The surface this binder covers on its target, a bacterial Rrf2 family transcriptional regulator, is mostly helical: a patch of leucines and phenylalanines accompanied by charged and polar side chains.

Target sequence: MMAKLVKFSESASLGIHAMIVLASRHGQLVPLKEIASALSASEAHLSKVLQRLHKSELLKATRGPLGGYALTREPKEISLLEVYQAIEGPLHPRSCLFSMPVCTGMACELGAFVGDLEERLRDKLANTTLADLVQG

Starting minibinder, 72 residues: DNWFKLKLSPDLQYLMFVMMVFSASKGLTEEDKRMARRVRRYLRRRLRAQGTPDARRALAILERYNRRIEAN

Co-folded model of the target and the binder:
Amino acid sequence: MMAKLVKFSESASLGIHAMIVLASRHGQLVPLKEIASALSASEAHLSKVLQRLHKSELLKATRGPLGGYALTREPKEISLLEVYQAIEGPLHPRSCLFSMPVCTGMACELGAFVGDLEERLRDKLANTTLADLVQG
Amino acid sequence: DNWFKLKLSPDLQYLMFVMMVFSASKGLTEEDKRMARRVRRYLRRRLRAQGTPDARRALAILERYNRRIEAN
């Protein structure tokens, strides 16, 4: 079982994937229903996540029947770390957030490398942009 | 592919996310690749044990990520 420095909730996953959808359609306003359909997500949950992203100024909302959501910056200018932090808050080392309370054979071996894995993930979140994920 | 809606345990979703990020990263070190291989080995074992259609789809996606990582 892997422990992690990076909390990865359903909201974080939804928010990151919503930003990927918006990045893949950069230059368009994408309505809530279209994002929800693309992700097979409830509109209620998605709306809450998009509000967090809007509050962090990562996306903008335009009202009306032709309205929708769009990124505020170019996909190459938005890091995955920014998106993650808009949803989960600042990253910091947390050695006590193991998913499993008990370490066993193979889980212990992976657990011994968990800190290094999470540190590498942190570096990559900072250096990976939405453009890198949408490379198409 | 859209793996975030597949019915996988939270730990497996986290590890799929790790592999996705590594697959999109540039300048992977040999240590990065070694770590990715360890994560892949664990993921393959867990997904094969689950044996559901969602797990099989996740395996296909995992292998695409791994190919990108190894080619980096």

Every structure and outcome here is computed rather than measured. Each design adds mutations to the working design, the best so far, and they carry forward only if predicted binding improves. Mutations always refer to the binder.

Would F4V/L15W/A24H strengthen the binder's grip? Binder Phe4, in the opening loop, rests on target His17. In the first helix, Leu15 has no steady partner and Ala24 meets target Asp132 and Leu133.

Result: No, the predicted grip weakens. Val4 adds target Ser13 and Leu39, Trp15 reaches target Leu110 and Leu117, and His24 keeps alanine's partners. Binder Phe17 loses target Leu121, which may outweigh those gains.

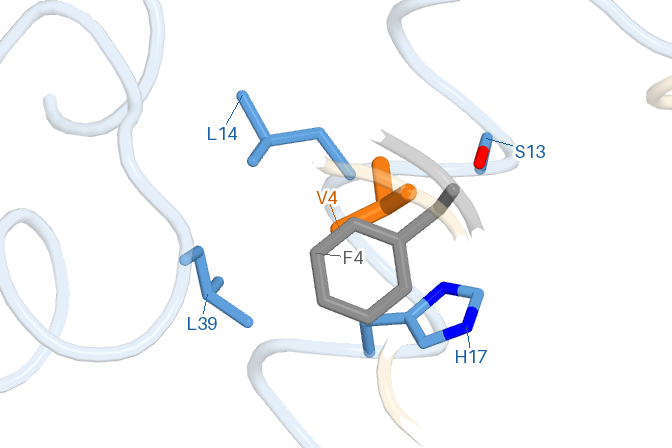
F4V near target Ser13, Leu14, His17 and Leu39, with the old side chain gray, the new one orange and target residues blue. In every panel, a dashed line is a polar contact in that particular model; the discussion ignores those that don't recur across predictions.

Any binding penalty from F4H/S25A/E31A? Binder Phe4 touches target His17, loop residue Ser25 hydrogen-bonds to target Thr128, and Glu31, in the second helix, leans on target Arg120.

Result: None; it's a predicted bonus, and this becomes the working design. His4 hydrogen-bonds to target Ser13 and the Leu14 backbone. That plausibly repays the contacts the two alanines give up, though no mutation is tested alone.

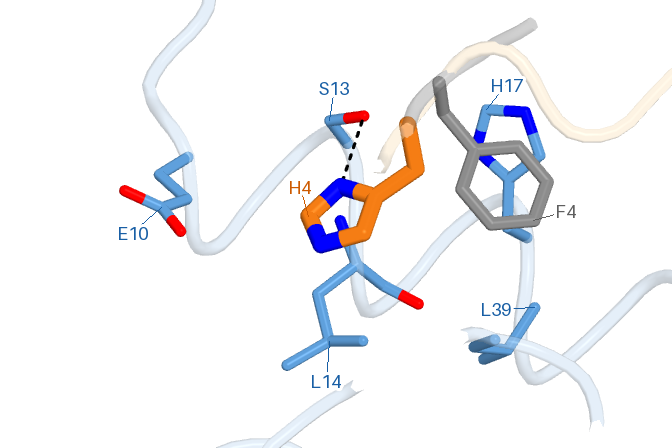
F4H near target Glu10, Ser13, Leu14 and His17.

What happens to binding with D32S/V39A? In the binder's second helix, Asp32 forms salt bridges with target Arg120 and Lys124, while Val39 touches target Leu117.

Result: Predicted binding falls sharply. Ser32 manages only a hydrogen bond to Arg120, and Ala39 loses Leu117. Giving up charge pairing and hydrophobic contact together probably explains the drop.

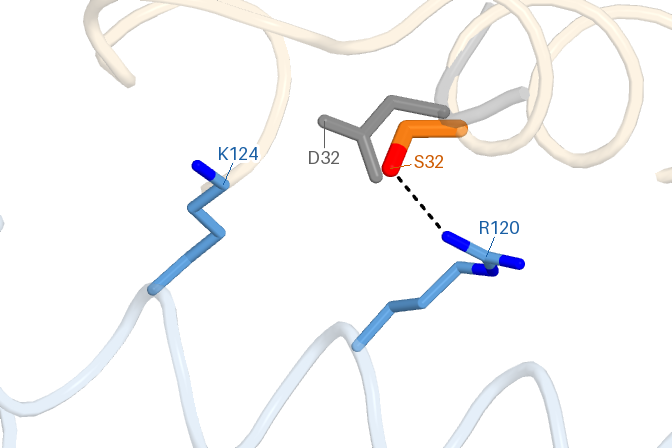
D32S beside target Arg120 and Lys124.

Which is predicted to bind more strongly, A25V/K26R or the working design? In the loop after the binder's first helix, Ala25 touches target Lys124 and Lys26 pairs with target Asp132.

Result: The working design, by a wide predicted margin. Val25 retains Lys124, but Arg26 only grazes Asp132, and binder Val21 and Leu28 lose contacts. The larger side chains may unsettle this loop.

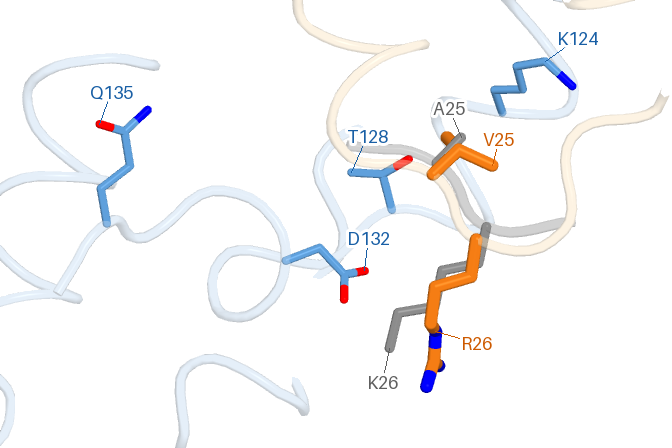
A25V/K26R near target Lys124, Thr128 and Asp132.

Would K5R/Y14W tighten the grip? Binder Lys5, in the opening loop, touches target Ser40, and first-helix Tyr14 nestles against target Leu5, Val6, Phe8 and Leu121.

Result: No, the modelled grip loosens. Arg5 keeps Ser40. Trp14 retains Phe8, hydrogen-bonds to the Val6 backbone and meets target Leu117 and Glu118, but leaves Leu5 and Leu121, suggesting the bigger ring fits less well.

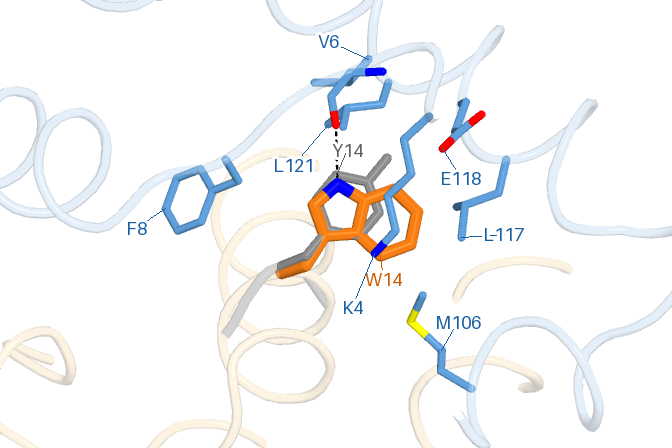
Y14W among target Val6, Phe8, Leu117, Glu118 and Leu121.

Is there a penalty for A31K/R38K/R41F? Along the binder's second helix, Ala31 grazes target Arg120, Arg38 lies on target Phe113, and Arg41 has no steady partner.

Result: Yes, a predicted penalty. Lys31 gains a salt bridge to target Asp116 but sits near the positive Arg120, where repulsion may cancel the benefit. Lys38 keeps Phe113, and Phe41 stays unengaged.

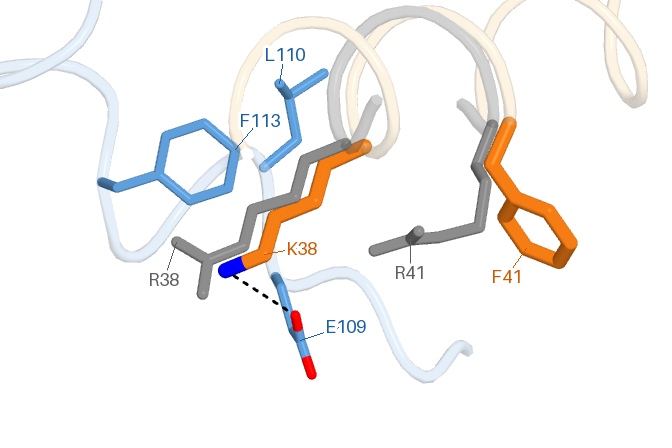
R38K/R41F with target Glu109, Leu110 and Phe113.

How does binding respond to D1S/F17L/V39I? The binder's terminal Asp1 brushes target His17, first-helix Phe17 sits among target Phe8, Ile16, Leu121 and Leu125, and Val39 meets target Leu117.

Result: It is expected to go down. Ser1 makes no lasting contact, Ile39 keeps Leu117, and Leu17 retains only Phe8. Leucine seems too small to fill the ring's hydrophobic pocket.

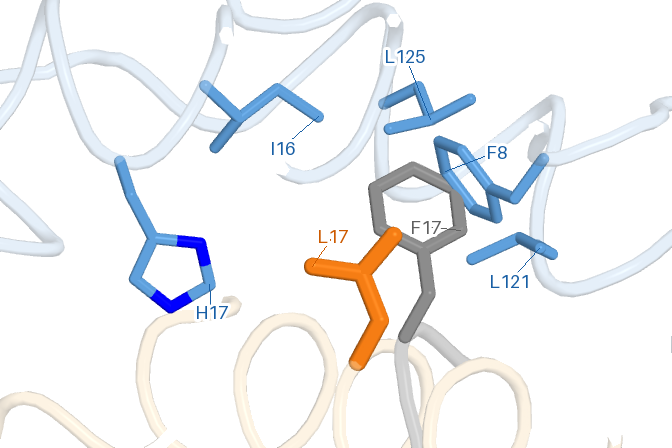
F17L among target Phe8, Ile16, Leu121 and Leu125.

Rank V18T/R45A against the working design: which is expected to bind better? Binder Val18, in the first helix, touches target Leu121, while second-helix Arg45 skims target Met106.

Result: The working design appears stronger in the prediction. Thr18 still meets Leu121, and Ala45 has no partner. The contacts change little, though placing a hydroxyl against leucine may be costly.

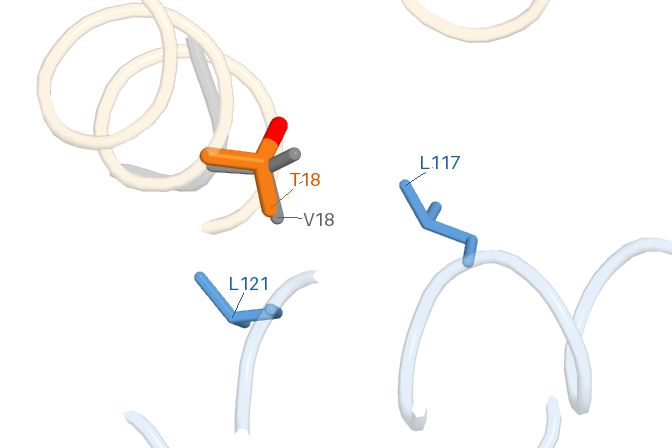
V18T beside target Leu117 and Leu121.

Would F22L/A31L strengthen binding? Binder Phe22, late in the first helix, lies against target Arg120 and Lys124, while Ala31 hardly reaches that arginine.

Result: No, predicted binding weakens. Leu31 gains Arg120, but Leu22 only brushes Lys124, and binder Val21 and Leu28 lose contacts. A broad ring may better cover the target's long side chains here.

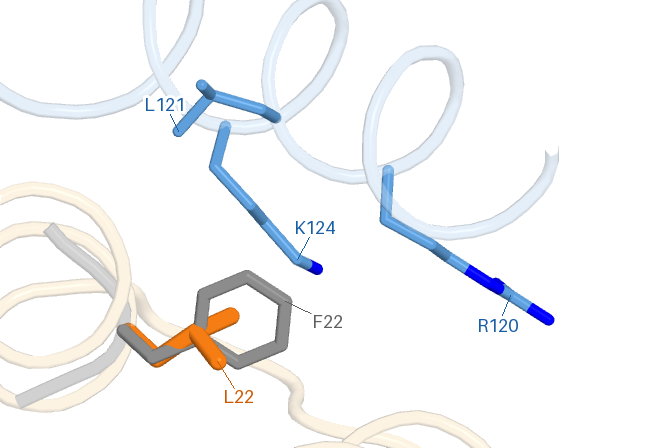
F22L near target Arg120, Leu121 and Lys124.

Any cost to D11I/Y14I/M35F? Binder Asp11, in the first helix, skims target Met100, Tyr14 occupies the patch around target Phe8, and second-helix Met35 spans target Phe113, Asp116, Leu117 and Arg120.

Result: Yes, a large computed cost. Ile11 finds target Leu110, Ile14 touches only target Phe8 and Phe98, and Phe35 loses Asp116. Binder Val39 also leaves Leu117, so several packing losses may add up.

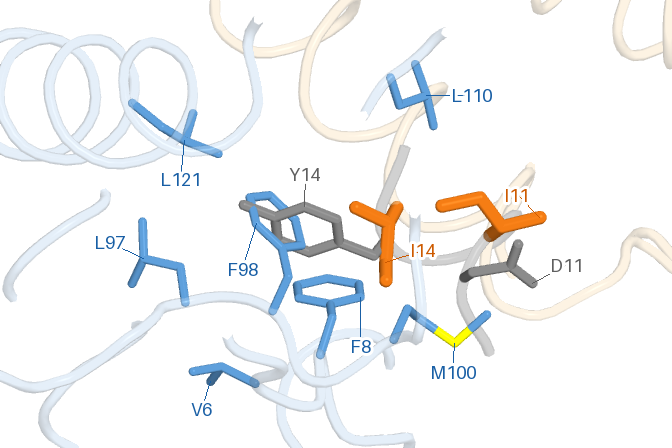
Y14I/D11I near target Phe8, Phe98, Met100 and Leu110.

What happens to binding with F17D/A25V/M35R? Binder Phe17 fills the pocket by target Ile16, Ala25 touches target Lys124, and Met35 covers target Phe113 and Leu117.

Result: It is predicted to plunge. The binder cannot be placed reliably, so its new contacts are unknown. Putting charges into two largely hydrophobic sites is a plausible cause.

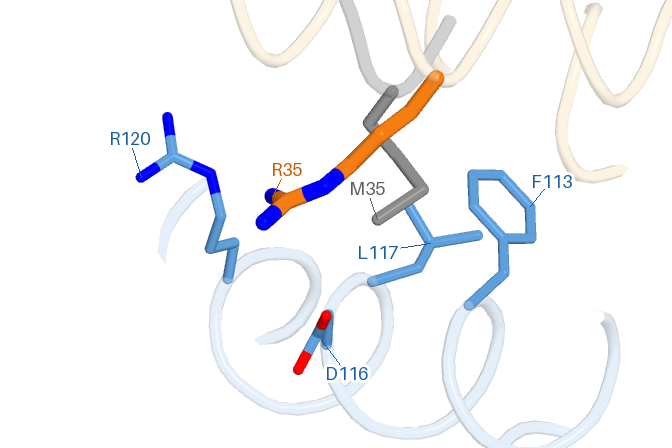
M35R with target Phe113, Asp116, Leu117 and Arg120.

Which has the tighter modelled hold, L15M/K26R/A31E or the working design? Binder Leu15 now touches target Leu110, Lys26 pairs with target Asp132, and Ala31 grazes target Arg120.

Result: The working design is predicted to hold more tightly. Met15 switches to target Leu117, Arg26 preserves the salt bridge, and Glu31 leans on Arg120. Binder Val18 loses target Leu121, but the contacts offer no clear explanation.

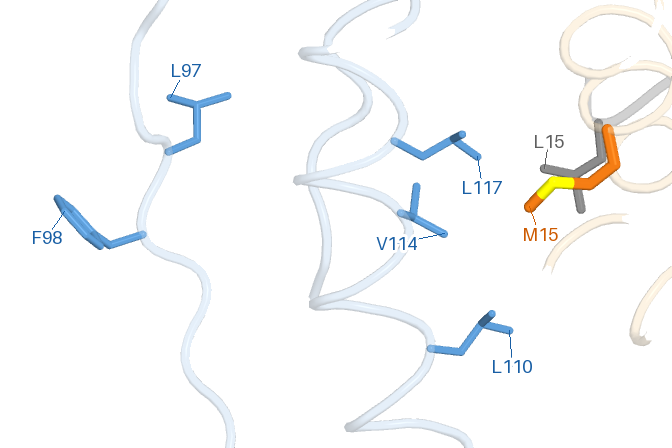
L15M near target Leu110, Val114 and Leu117.

Would K5L/L15V/R38I improve the grip? Binder Lys5, Leu15 and Arg38 touch target Ser40, Leu110 and Phe113, respectively.

Result: No, a weaker grip is expected. Leu5 adds target Leu39 and Ile38 keeps Phe113, but Val15 loses its partner, perhaps because it is too short. Binder Val21 also loses target Leu80.

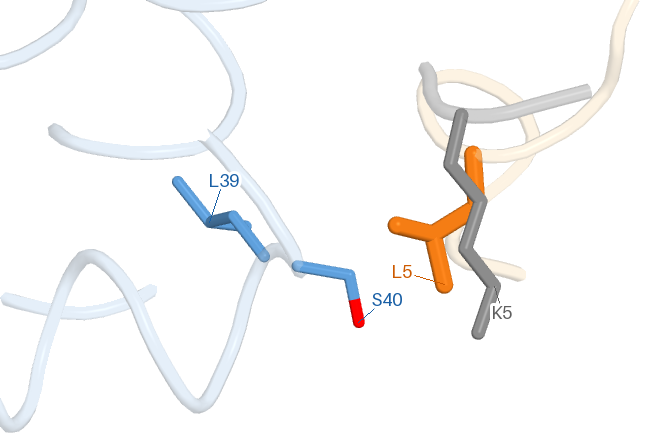
K5L beside target Leu39 and Ser40.

Any binding penalty from Q13K/M35I? Binder Gln13, in the first helix, brushes target Phe8, and Met35 spans target Phe113, Asp116, Leu117 and Arg120.

Result: None; predicted binding improves, and both mutations join the working design. Lys13 forms a salt bridge with target Glu10, while Ile35 keeps all of methionine's partners except Arg120. The charge pair, the less flexible isoleucine, or both may be responsible.

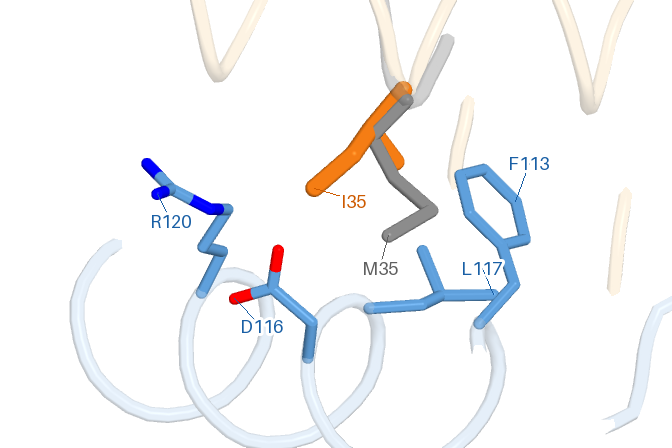
M35I with target Phe113, Asp116, Leu117 and Arg120.

Where does binding go with H4V/A25V/D32Y? Binder His4 hydrogen-bonds to target Ser13, Ala25 touches target Lys124, and Asp32 bridges target Arg120 and Lys124.

Result: Far down in the prediction, and no trustworthy arrangement of the complex emerges. Valine cannot supply histidine's side-chain hydrogen bond, and tyrosine lacks aspartate's charge, so two polar anchors are probably lost.

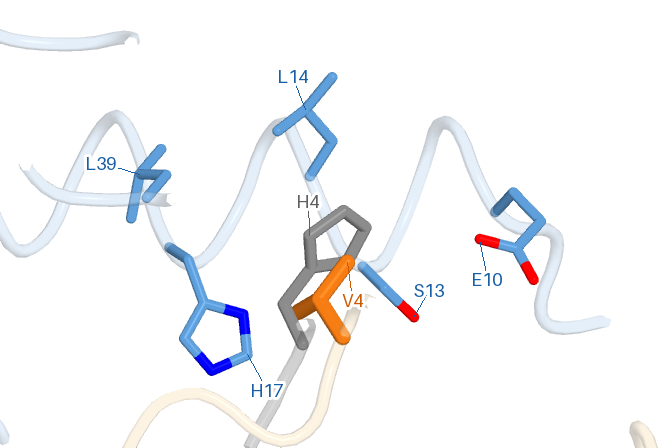
H4V with target Ser13, Leu14 and His17.

Which has the stronger computed binding, K5Y/A24I/K26A or the working design? Binder Lys5 touches target Ser40, Ala24 meets target Asp132 and Leu133, and Lys26 pairs with that aspartate.

Result: The working design is predicted to be much stronger. Tyr5 keeps Ser40 and Ile24 adds target Thr128, but Ala26 cannot form the salt bridge. The added bulk seemingly fails to replace the charge pair.

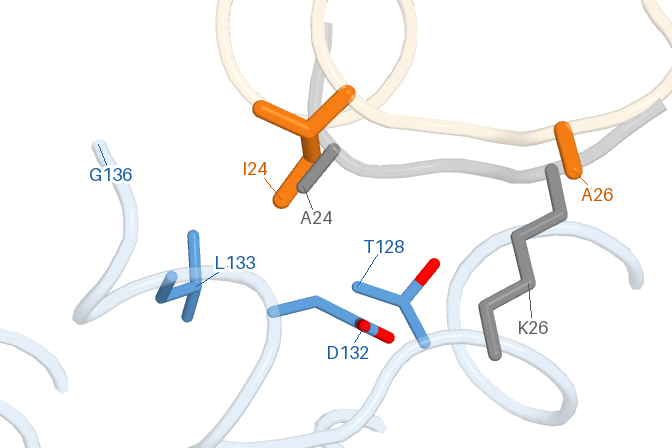
A24I/K26A near target Thr128, Asp132 and Leu133.

Would H4L/R45K/R68H strengthen the hold? Binder His4 hydrogen-bonds to target Ser13, Arg45 now pairs with target Glu109, and third-helix Arg68 hydrogen-bonds to the backbone of target Gly136.

Result: No, the modelled hold is far weaker. Leu4 keeps histidine's neighbours without the hydrogen bond, while Lys45 and His68 disengage. The lost polar links probably share the blame.

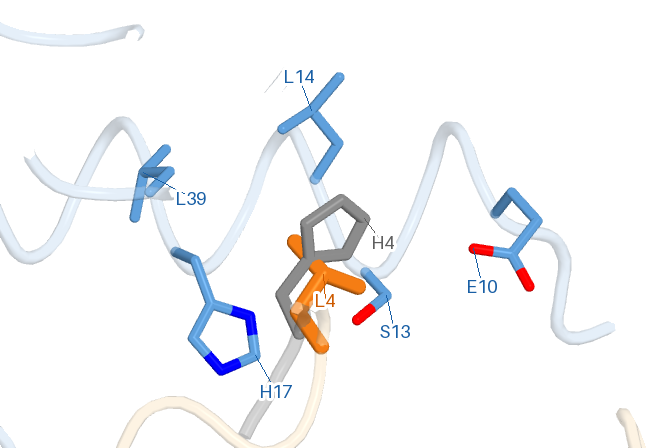
H4L near target Ser13, Leu14 and His17.

Does F17Y/D32E/Y42E carry a penalty? Binder Phe17 contacts target Phe8, Ile16, Leu121 and Leu125, Asp32 bridges target Arg120 and Lys124, and second-helix Tyr42 rests on target Glu109 and Leu110.

Result: Yes, a heavy predicted one. Glu32 preserves the salt bridges, but Tyr17 loses Leu121 and Glu42 loses its partners. The pocket may resist a hydroxyl, and Glu109 may repel the new Glu42.

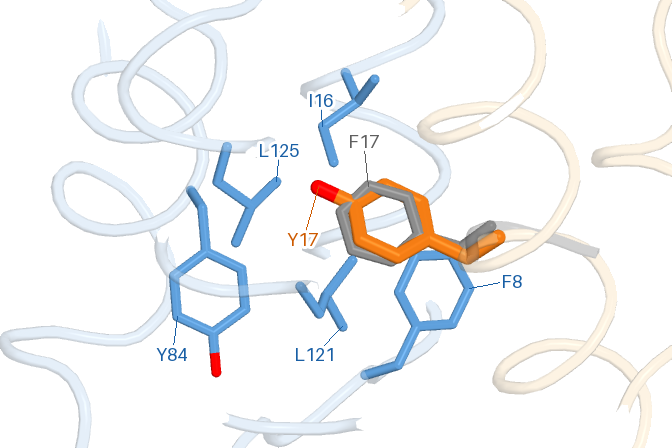
F17Y among target Phe8, Ile16, Leu121 and Leu125.

What happens to binding with L28K/R38D/R64Q? Binder Leu28, in a loop, lies on target Lys124, Arg38 touches target Phe113, and third-helix Arg64 has no steady partner.

Result: It is expected to decline. None of the new side chains engages the target, and binder Lys26 loses its salt bridge. A new hydrogen bond from binder Thr29 to target Arg120 apparently cannot compensate.

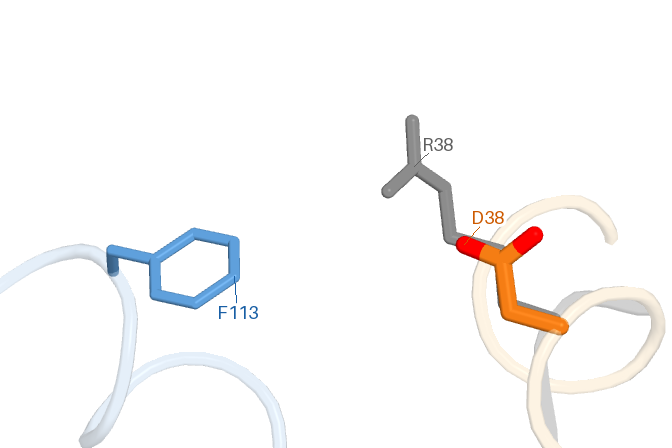
R38D with target Phe113.

The best design overall carries F4H/Q13K/S25A/E31A/M35I and is predicted to bind far better than the start, with a confidently modelled interface.

Final sequence: DNWHKLKLSPDLKYLMFVMMVFSAAKGLTEADKRIARRVRRYLRRRLRAQGTPDARRALAILERYNRRIEAN

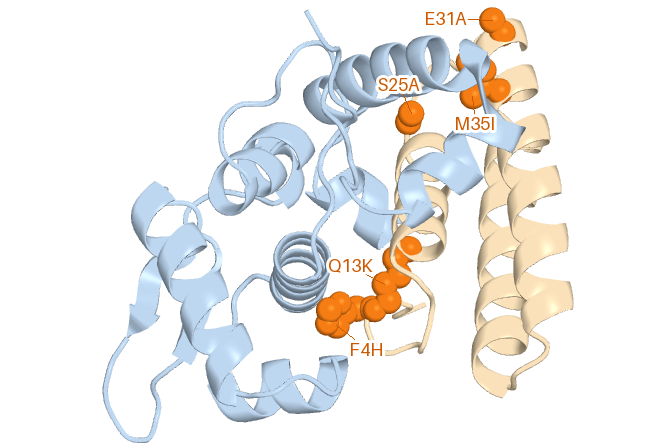
The final complex, with the target pale blue, the binder pale orange and side chains that differ from the start as orange spheres.

So what does this target want? The predictions favor a closely fitted hydrophobic centre. Binder Tyr14 and Phe17 supply aromatic rings around target Phe8 and Leu121, supported by binder Leu15, Val18 and Val21. Binder Ile35 and Val39 put compact, nonpolar side chains on target Leu117, while binder Phe22 and Leu28 cover target Lys124.

Around that centre, they favor matched polar partners: binder His4 for target Ser13, Asp32 for target Arg120 and Lys124, and Arg68 for the target's Gly136 backbone. Positive binder residues Lys13, Lys26 and Arg45 answer target Glu10, Asp132 and Glu109, respectively.

Because the mutations come in groups, these preferences remain inferences. Still, the predictions argue against shrinking the binder's aromatic rings at positions 14, 17 and 22, putting charge in the hydrophobic centre, enlarging Ala25 or Ala31, or trading a salt bridge for extra bulk.